Minibinder variants against an LPS-assembly lipoprotein

Target, the LPS-assembly lipoprotein of a Rhodospirillaceae bacterium: MWFCRLTFALLALALFSGCGFQPLYGGRLGGSVLADLSSIELGPLEGVIGVQLQNTLQDNLQLNNRKAKAHTLALTYDTASYPMITARDSQISRYTMILTVHYKLFEVSSGSMVMAGHTSAHASYNVISDNVYATFVAEEEASLRAAKQIGSQIASVLSLHFAREKQLSRVGR

Starting binder, 82 residues: DDDEDDDDRYRRLFERLMARLRALARNFAGNPEIKRRFRDMIDRLRDEYDKAEDDEELDRFLLRLMAYVREKERPNEPLQAA

Computed backbone of the complex, before any changes:
């Protein structure tokens, strides 16, 4: 009997552990949130990082160019590389790159900004001695890894915004 | 053939680094003296690129230029670095 209560309590804890994170798609808010997400128009994005951000956001938000757009998402980004490892001759041999993306979400009907924020991601790359092209490729690949991570983070933030907005709308009637 | 591909790759990399420097200069668009200094720097960097005689000189020049660009892209370290 005491053993059965412990088993049931452990099973209940396992079920509650699953409530810590919910899928964006197919969950309790999935259909309505996905409709809002797919109605976002991305602002202009430039460069290789901008293309990767656009691709990641298009995939995660299921953007549809034929759909009327209710929101505009404005993005800007910057990068900075910080030395991690210095060779014995004081030459830098490895960098940590930090990509920071600033985002603003506007409602088209009112022109109002409804949310804003920023997020950062890190990636590392090596300086390949006496080979500038290989070093550039390493830097570029690090920036693409960071951009992919940022795109997923922004998609999550937007999903939470719309989910919360819908809950507040249902309550604050 | 391979030599032409390498020259194209070096040129594209150089132009990408110049574009990153120009993006930094936009933050000082309100100061014509700083803007002039950036233009003079761009011109000097083009001369250095054009003067390089072989791929080894290009690699060294562009690696130093990449390090310089990375330094200037870091926020809040204007000259206090002691």
């Amino acid at each position: 009997m005491w053993f059965c209560r412990l088993t049931f309590a452990l099973l209940a804890l396992a079920l509650f552990s699953g409530c810590g994170f919910q899928p964006l798609y197919g969950g309790r808010l999935g259909g309505s949130v996905l409709a809002d997400l797919s109605s976002i128009e991305l602002g202009p994005l430039e460069g290789v990082i901008g293309v990767q951000l656009q691709n990641t956001l298009q995939d995660n938000l299921q953007l549809n160019n034929r759909k009327a757009k209710a929101h505009t998402l404005a993005l800007t980004y910057d990068t900075a590389s910080y030395p991690m490892i210095t060779a014995r001759d004081s030459q830098i041999s490895r960098y940590t790159m930090i990509l920071t993306v600033h985002y603003k979400l506007f409602e088209v009907s009112s022109g109002s900004m409804v949310m804003a924020g920023h997020t950062s991601a890190h990636a590392s790359y090596n300086v390949i001695s006496d080979n500038v092209y290989a070093t550039f490729v390493a830097e570029e690949e690090a920036s693409l890894r960071a951009a992919k991570q940022i795109g997923s983070q922004i998609a999550s933030v937007l999903s939470l915004h719309f989910a919360r907005e819908k809950q507040l709308s249902r309550v604050g009637r | 053939d391979d030599d032409e591909d390498d020259d194209d790759r070096y040129r594209r990399l150089f132009e990408r680094l110049m574009a990153r420097l120009r993006a930094l200069a936009r933050n000082f668009a309100g100061n014509p003296e700083i803007k002039r200094r950036f233009r003079d720097m761009i011109d000097r960097l083009r001369d250095e690129y054009d003067k390089a005689e072989d791929d080894e000189e290009l690699d060294r020049f562009l690696l130093r230029l990449m390090a310089y660009v990375r330094e200037k892209e870091r926020p809040n370290e204007p000259l206090q670095a002691a």

The site centered on a target helix bearing V132, Y133, T135, F136 and E139, flanked by the V127 to N131 loop and by strands carrying S81, Y82 and Y95. All structures and outcomes here were computed, and none was measured.

In the starting binder, Y10, L13, L62, L63 and M66 surrounded target V132, while R9 lay against Y133. Binder R16 and R20 formed salt bridges with target E140 and E139, and R70 and R74 reached the strands. Each variant was built on and compared with the template, the best design up to that point.

A23K+D59N+P78Q was predicted to be beneficial and became the template. Binder A23 had made no steady contact, whereas K23 formed a salt bridge with target D78 and a hydrogen bond to the Y77 backbone. N59 kept the aspartate's bond to the target V132 backbone and added one to that of D130. Removing a negative charge beside D130 may also have helped. Position 78 stayed off the target, and no change was tested alone.

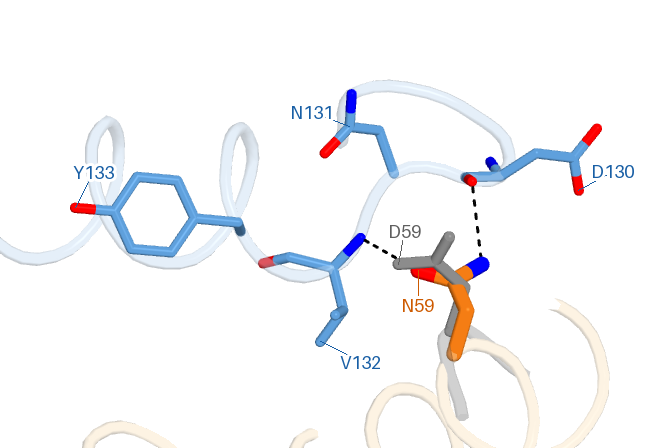
D59N with the old side chain in gray, the new one in orange and target D130, N131, V132 and Y133 in blue. The close-ups each come from a single predicted structure, whose polar contacts are dashed; only those that persist from model to model count as bonds in the text.

R9W+L13F+L62V was far inferior by the score, with no reliably placed complex. Binder R9 had rested on target Y133, L13 on V132 and F136, and L62 on V132. Enlarging one leucine and shortening the other may have spoiled the fit around V132, although all the new residues were hydrophobic.

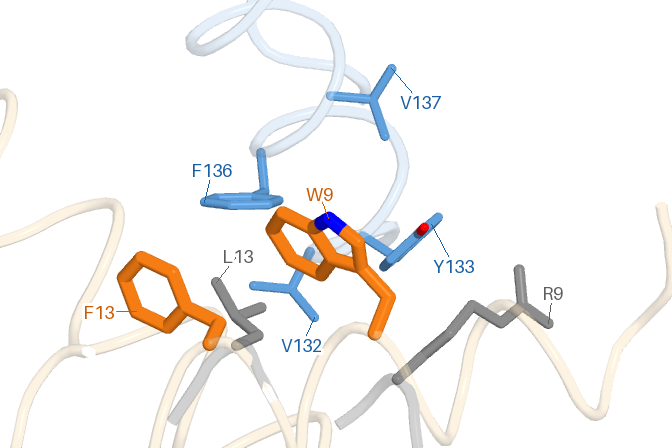
L13F and R9W laid onto the template's pose, near target V132, Y133 and F136.

L62D+R74M was predicted to be strongly deleterious, and its docking was uncertain. Aspartate put a charge where binder L62 had covered the nonpolar target V132. Methionine could not supply the side-chain hydrogen bond that R74 had made to the target S81 backbone. Either could have been responsible.

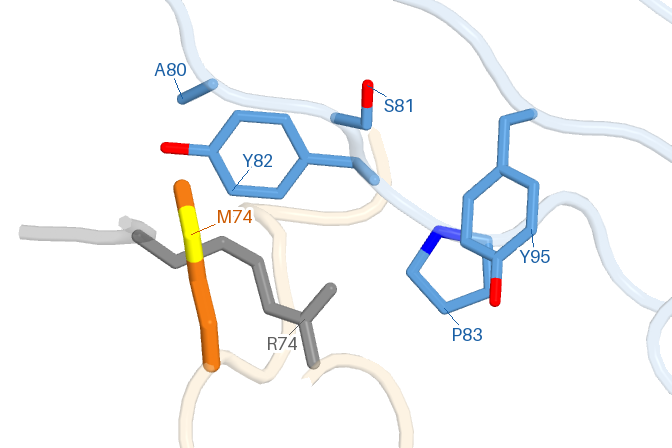
R74M superimposed on the template's pose, beside target S81, Y82 and P83.

By the score, R16W+R74N+P75W was inferior. Binder W16 kept target F136 and also touched V48, E139 and E140, but gave up the E140 salt bridge, which binder R12 took over. N74 still bonded to the target S81 backbone and lay against Y82, with less packing on S81. W75 lacked even the proline's faint contacts. The broader footprint of W16 did not add up to a better design.

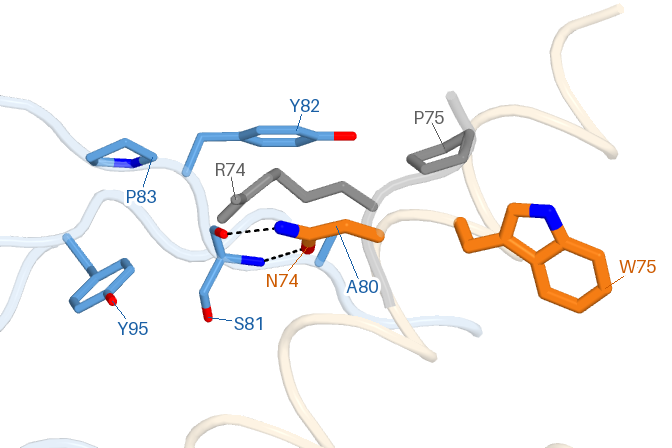
R74N and P75W next to target A80, S81 and Y82.

For R9M+R12A+E73I the prediction was strongly deleterious, with no dependable binding mode. Only binder R9 had made a firm contact, with target Y133. R12 had no steady partner, and E73 merely grazed target T79 and A80. Losing two arginines near an acidic site may have mattered, but the contacts did not settle this.

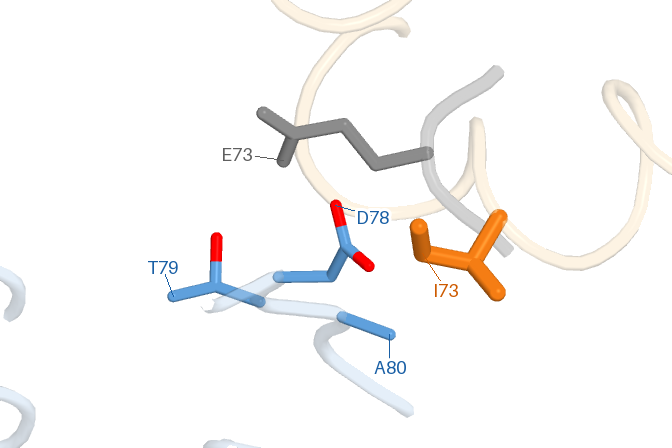
E73I alongside target D78, T79 and A80.

R20Y+K23F proved far inferior by the score and could not be placed with confidence. Binder R20 had paired with target E139, and K23 with D78. Uncharged aromatic rings could replace neither salt bridge, which suggested that this stretch of the first helix benefited from positive charge.

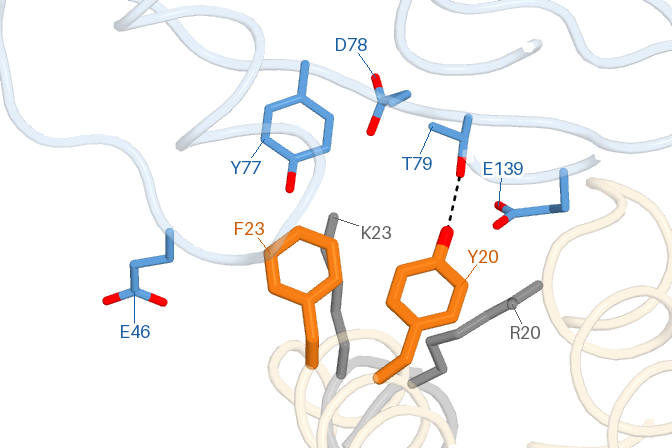
K23F and R20Y with target Y77, D78 and E139.

L63H+E77Y+Q80R was superior by the score and was carried forward. Binder L63 had packed against target D130 and V132. H63 lay against S129, V132 and T135 and hydrogen-bonded to the I128 backbone, a plausible fit for a polar ring where helix meets exposed loop. Binder N59 shifted a backbone bond from target D130 to S129, and K23 lost its bond to target Y77. The binder's new Y77 and R80 had no steady contacts, making H63 the likeliest contributor, though it was not isolated.

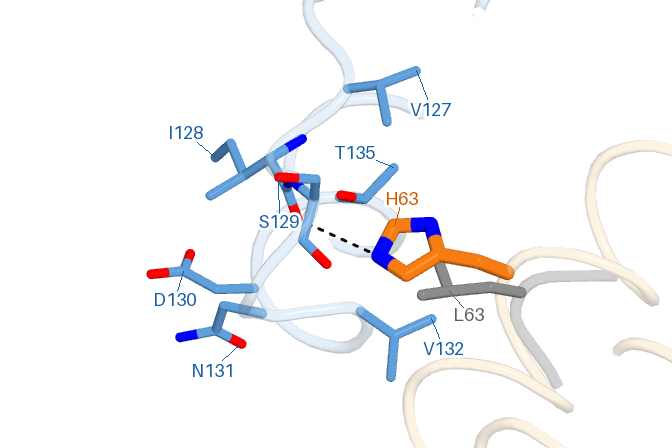
L63H among target I128, S129, V132 and T135.

M18K+R37K+M66Y was predicted to be highly deleterious. Binder positions 18 and 37 were off the interface before and after. Y66 kept the methionine's contacts with target T135 and F136, reached Y95, and hydrogen-bonded to Y125 and E139. However, binder R70 lost its own bond to Y125, and H63 lost T135, so the larger ring may have disturbed its neighbors.

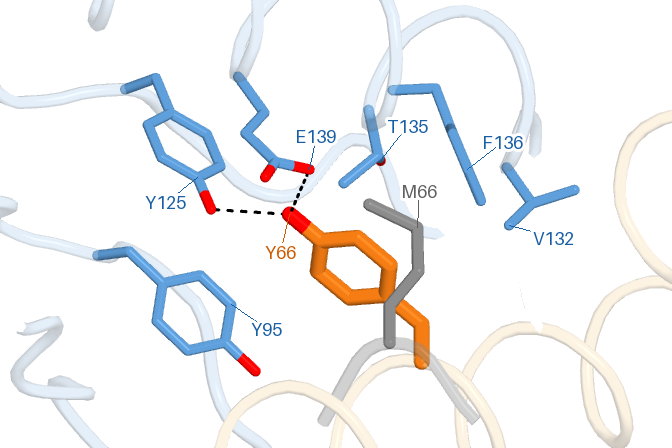
M66Y with target Y95, Y125, T135, F136 and E139.

A19E+N27Q+M66Y also came out far inferior by the score. Binder positions 19 and 27 had no steady partners in either form. Y66 made the same contacts as before, and binder R70 again lost its hold on target Y125. Two large declines with different accompanying changes implicated the tyrosine, despite its extra hydrogen bonds.

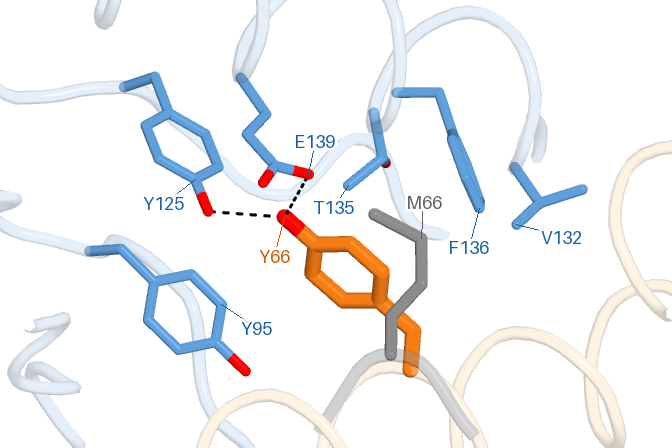
M66Y in this variant, amid target Y125, T135, F136 and E139.

The pair R12Y+L13E was predicted to be severely deleterious and gave no trustworthy pose. Binder R12 had lacked a steady contact, but L13 had packed against target V132 and F136. A carboxylate on that hydrophobic patch, not far from target E140, was the more likely cause.

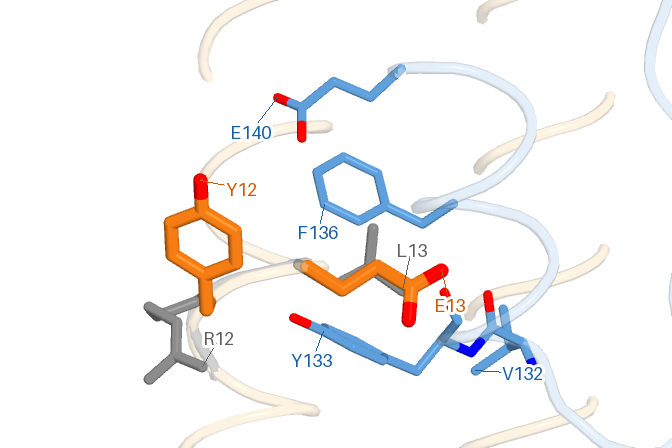
L13E and R12Y overlaid on the template's pose, near target V132, F136 and E140.

R9E+K23A+H63L was markedly inferior by the score. Binder E9 lost the arginine's contact with target Y133, and A23 lost the lysine's light touch on target Y77. L63 preserved the histidine's packing but not its bond to the target I128 backbone. That missing bond, the lost Y133 contact and a more negative binder could each have contributed.

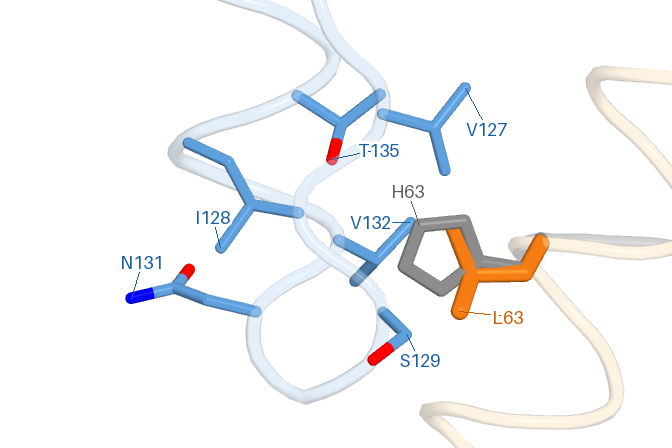
H63L beside target I128, S129, V132 and T135.

With K23L+N59Y, the predicted effect was strongly deleterious and the binder's position was unresolved. Binder K23 had only brushed the target, whereas N59 had bonded to the backbone at target S129 and V132. Tyrosine probably could not reproduce the geometry of that small amide.

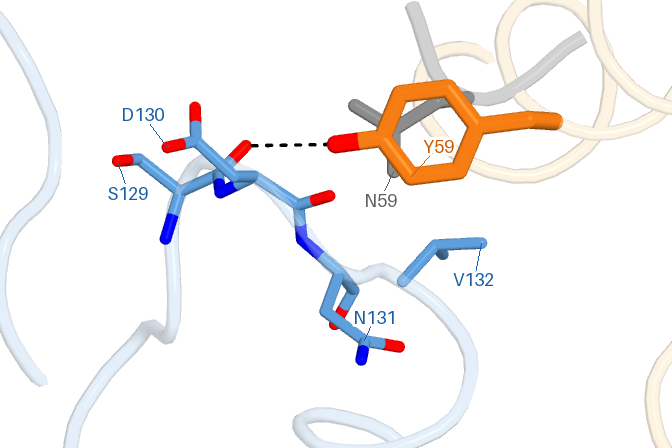
N59Y next to target S129, D130, N131 and V132.

The score placed L13F+H63N+R70K far below the template, without a credible complex. Binder L13 had covered target V132 and F136, and H63 had gripped the loop. R70 had packed on target S81, Y95 and Y125, with a hydrogen bond to Y125 and a salt bridge to E139. Three contact points changed together, so blame could not be assigned, though L13F had now appeared in two such variants.

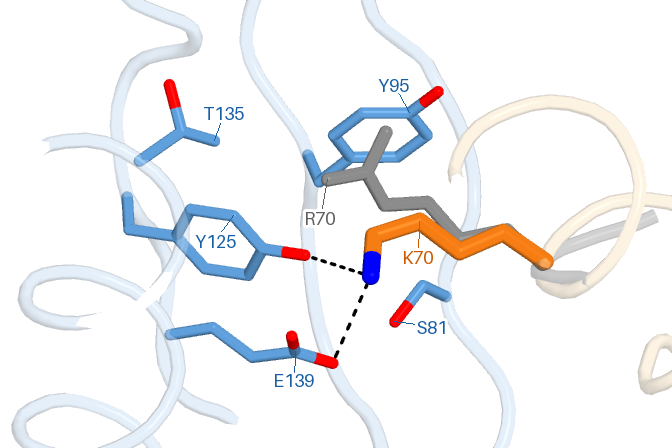
R70K with target S81, Y95, Y125 and E139.

R20N+N59M was predicted to be very deleterious, and no reliable arrangement emerged. Asparagine at binder position 20 had no charge to offer target E139, and methionine at 59 had no amide for the S129 and V132 backbone. Both changes removed polar links.

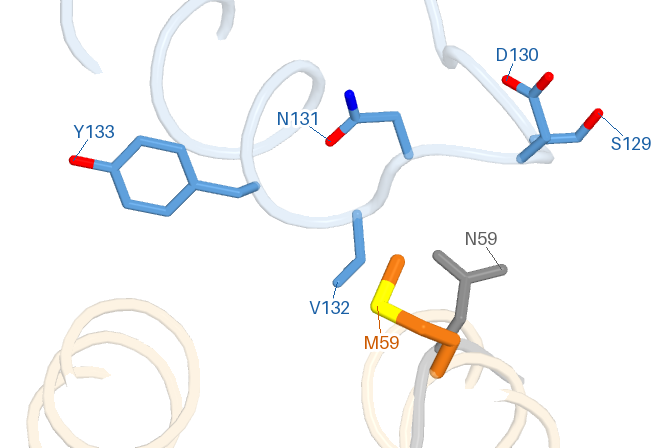
N59M placed on the template's pose, near target S129, D130 and V132.

N59D+R70F+E73Q was far inferior by the score, again with uncertain docking. Binder D59 restored a negative charge beside target D130, and F70 put a rigid ring where arginine had bonded to Y125 and E139. E73 had hardly touched the target, so the first two changes were the stronger suspects.

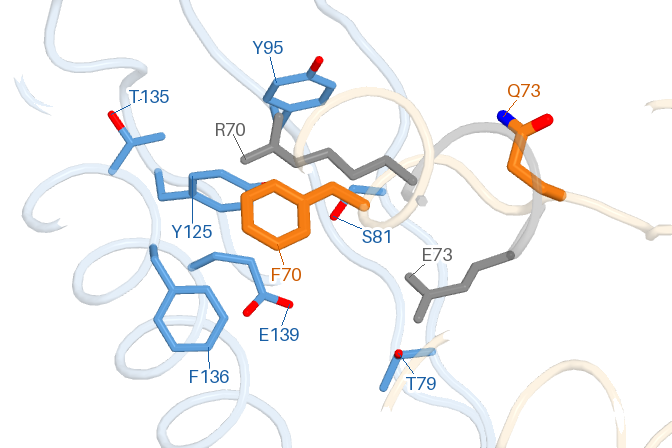
R70F and E73Q with target T79, S81, Y95, Y125 and E139.

R12I+N59F+R70K was predicted to be deleterious. Binder F59 lay against target D130, N131 and V132 without the asparagine's backbone bonds, and H63 lost its hold on I128, S129 and V132. K70 kept target S81, Y95 and the Y125 bond but not the E139 salt bridge, while the previously free position 12 just skimmed Y133 and F136. New contacts from binder K23 and R26 apparently did not offset the loosened loop.

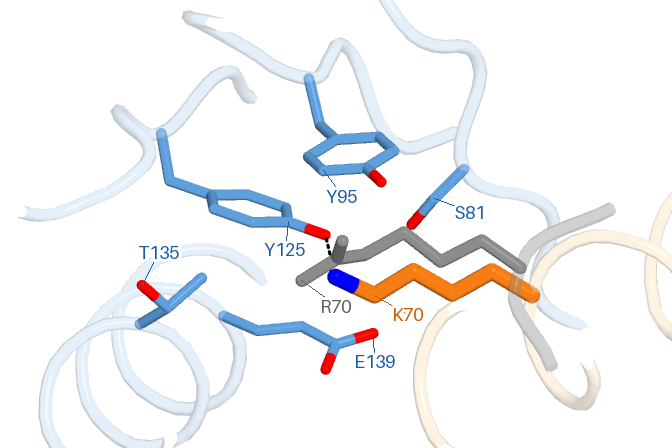
R70K in this variant, facing target S81, Y95, Y125 and E139.

By the score, R16V+R70I was superior, and it became the template. Binder V16 kept target F136, and I70 kept S81 and Y95. The salt bridges to target E140 and E139 disappeared, as did the arginine's Y125 contacts. Binder M66 gained packing on E139, while E73 ended up near that like charge. Compact branched side chains may have packed at less cost than flexible arginines, but the contacts alone did not explain the gain or apportion it.

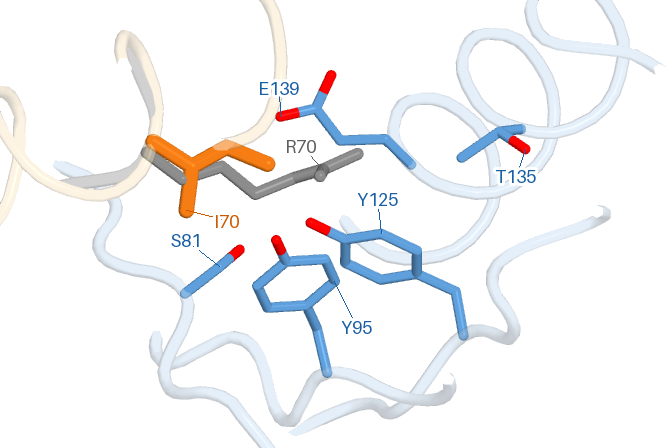
R70I beside target S81, Y95, Y125 and E139.

R20Y+L62I+I70Q was predicted to be strongly deleterious and yielded no convincing pose. Binder Y20 removed the salt bridge to target E139, I62 reshaped the surface that had met V132, and Q70 put a polar amide where isoleucine had touched S81 and Y95. Their effects could not be separated.

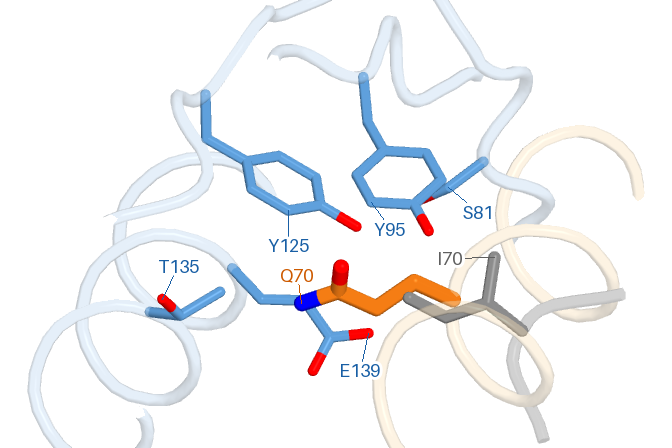
I70Q mapped onto the template's pose, near target S81, Y95 and Y125.

The best design overall combined A23K+D59N+P78Q, L63H+E77Y+Q80R and R16V+R70I. It was far superior to the start by the score, and its interface was predicted with confidence.

Final binder: DDDEDDDDRYRRLFEVLMARLRKLARNFAGNPEIKRRFRDMIDRLRDEYDKAEDDEELNRFLHRLMAYVIEKERPNYQLRAA

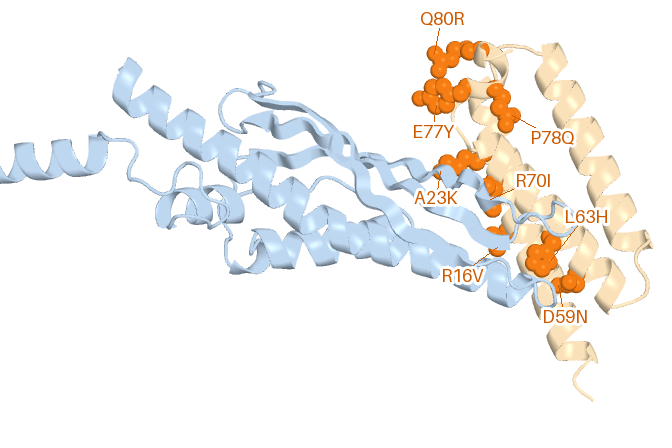
The final complex, with the target in pale blue, the binder in pale orange and side chains differing from the start as orange spheres.

The predictions favored a closely fitted, largely hydrophobic face over target V132, T135 and F136, made from binder Y10, L13, V16, L62 and M66. At the target loop they favored polar side chains able to bond to its backbone, N59 for S129 and V132 and H63 for I128. Along the target strands, they favored a compact nonpolar I70 on S81 and Y95, with R74 bonding to the S81 backbone. Binder R9 on target Y133 and R20 paired with E139 persisted, whereas the salt bridges from positions 16 and 70 were dispensable.

The predictions disfavored variants with acids at binder positions 9, 13 or 62, aromatic rings at 13, 59 or 66, or no positive charge at 20. Since changes always came in groups, these preferences remained inferences. Overall, fit around target V132 and hydrogen bonds to the loop appeared to matter more than added bulk or extra contacts.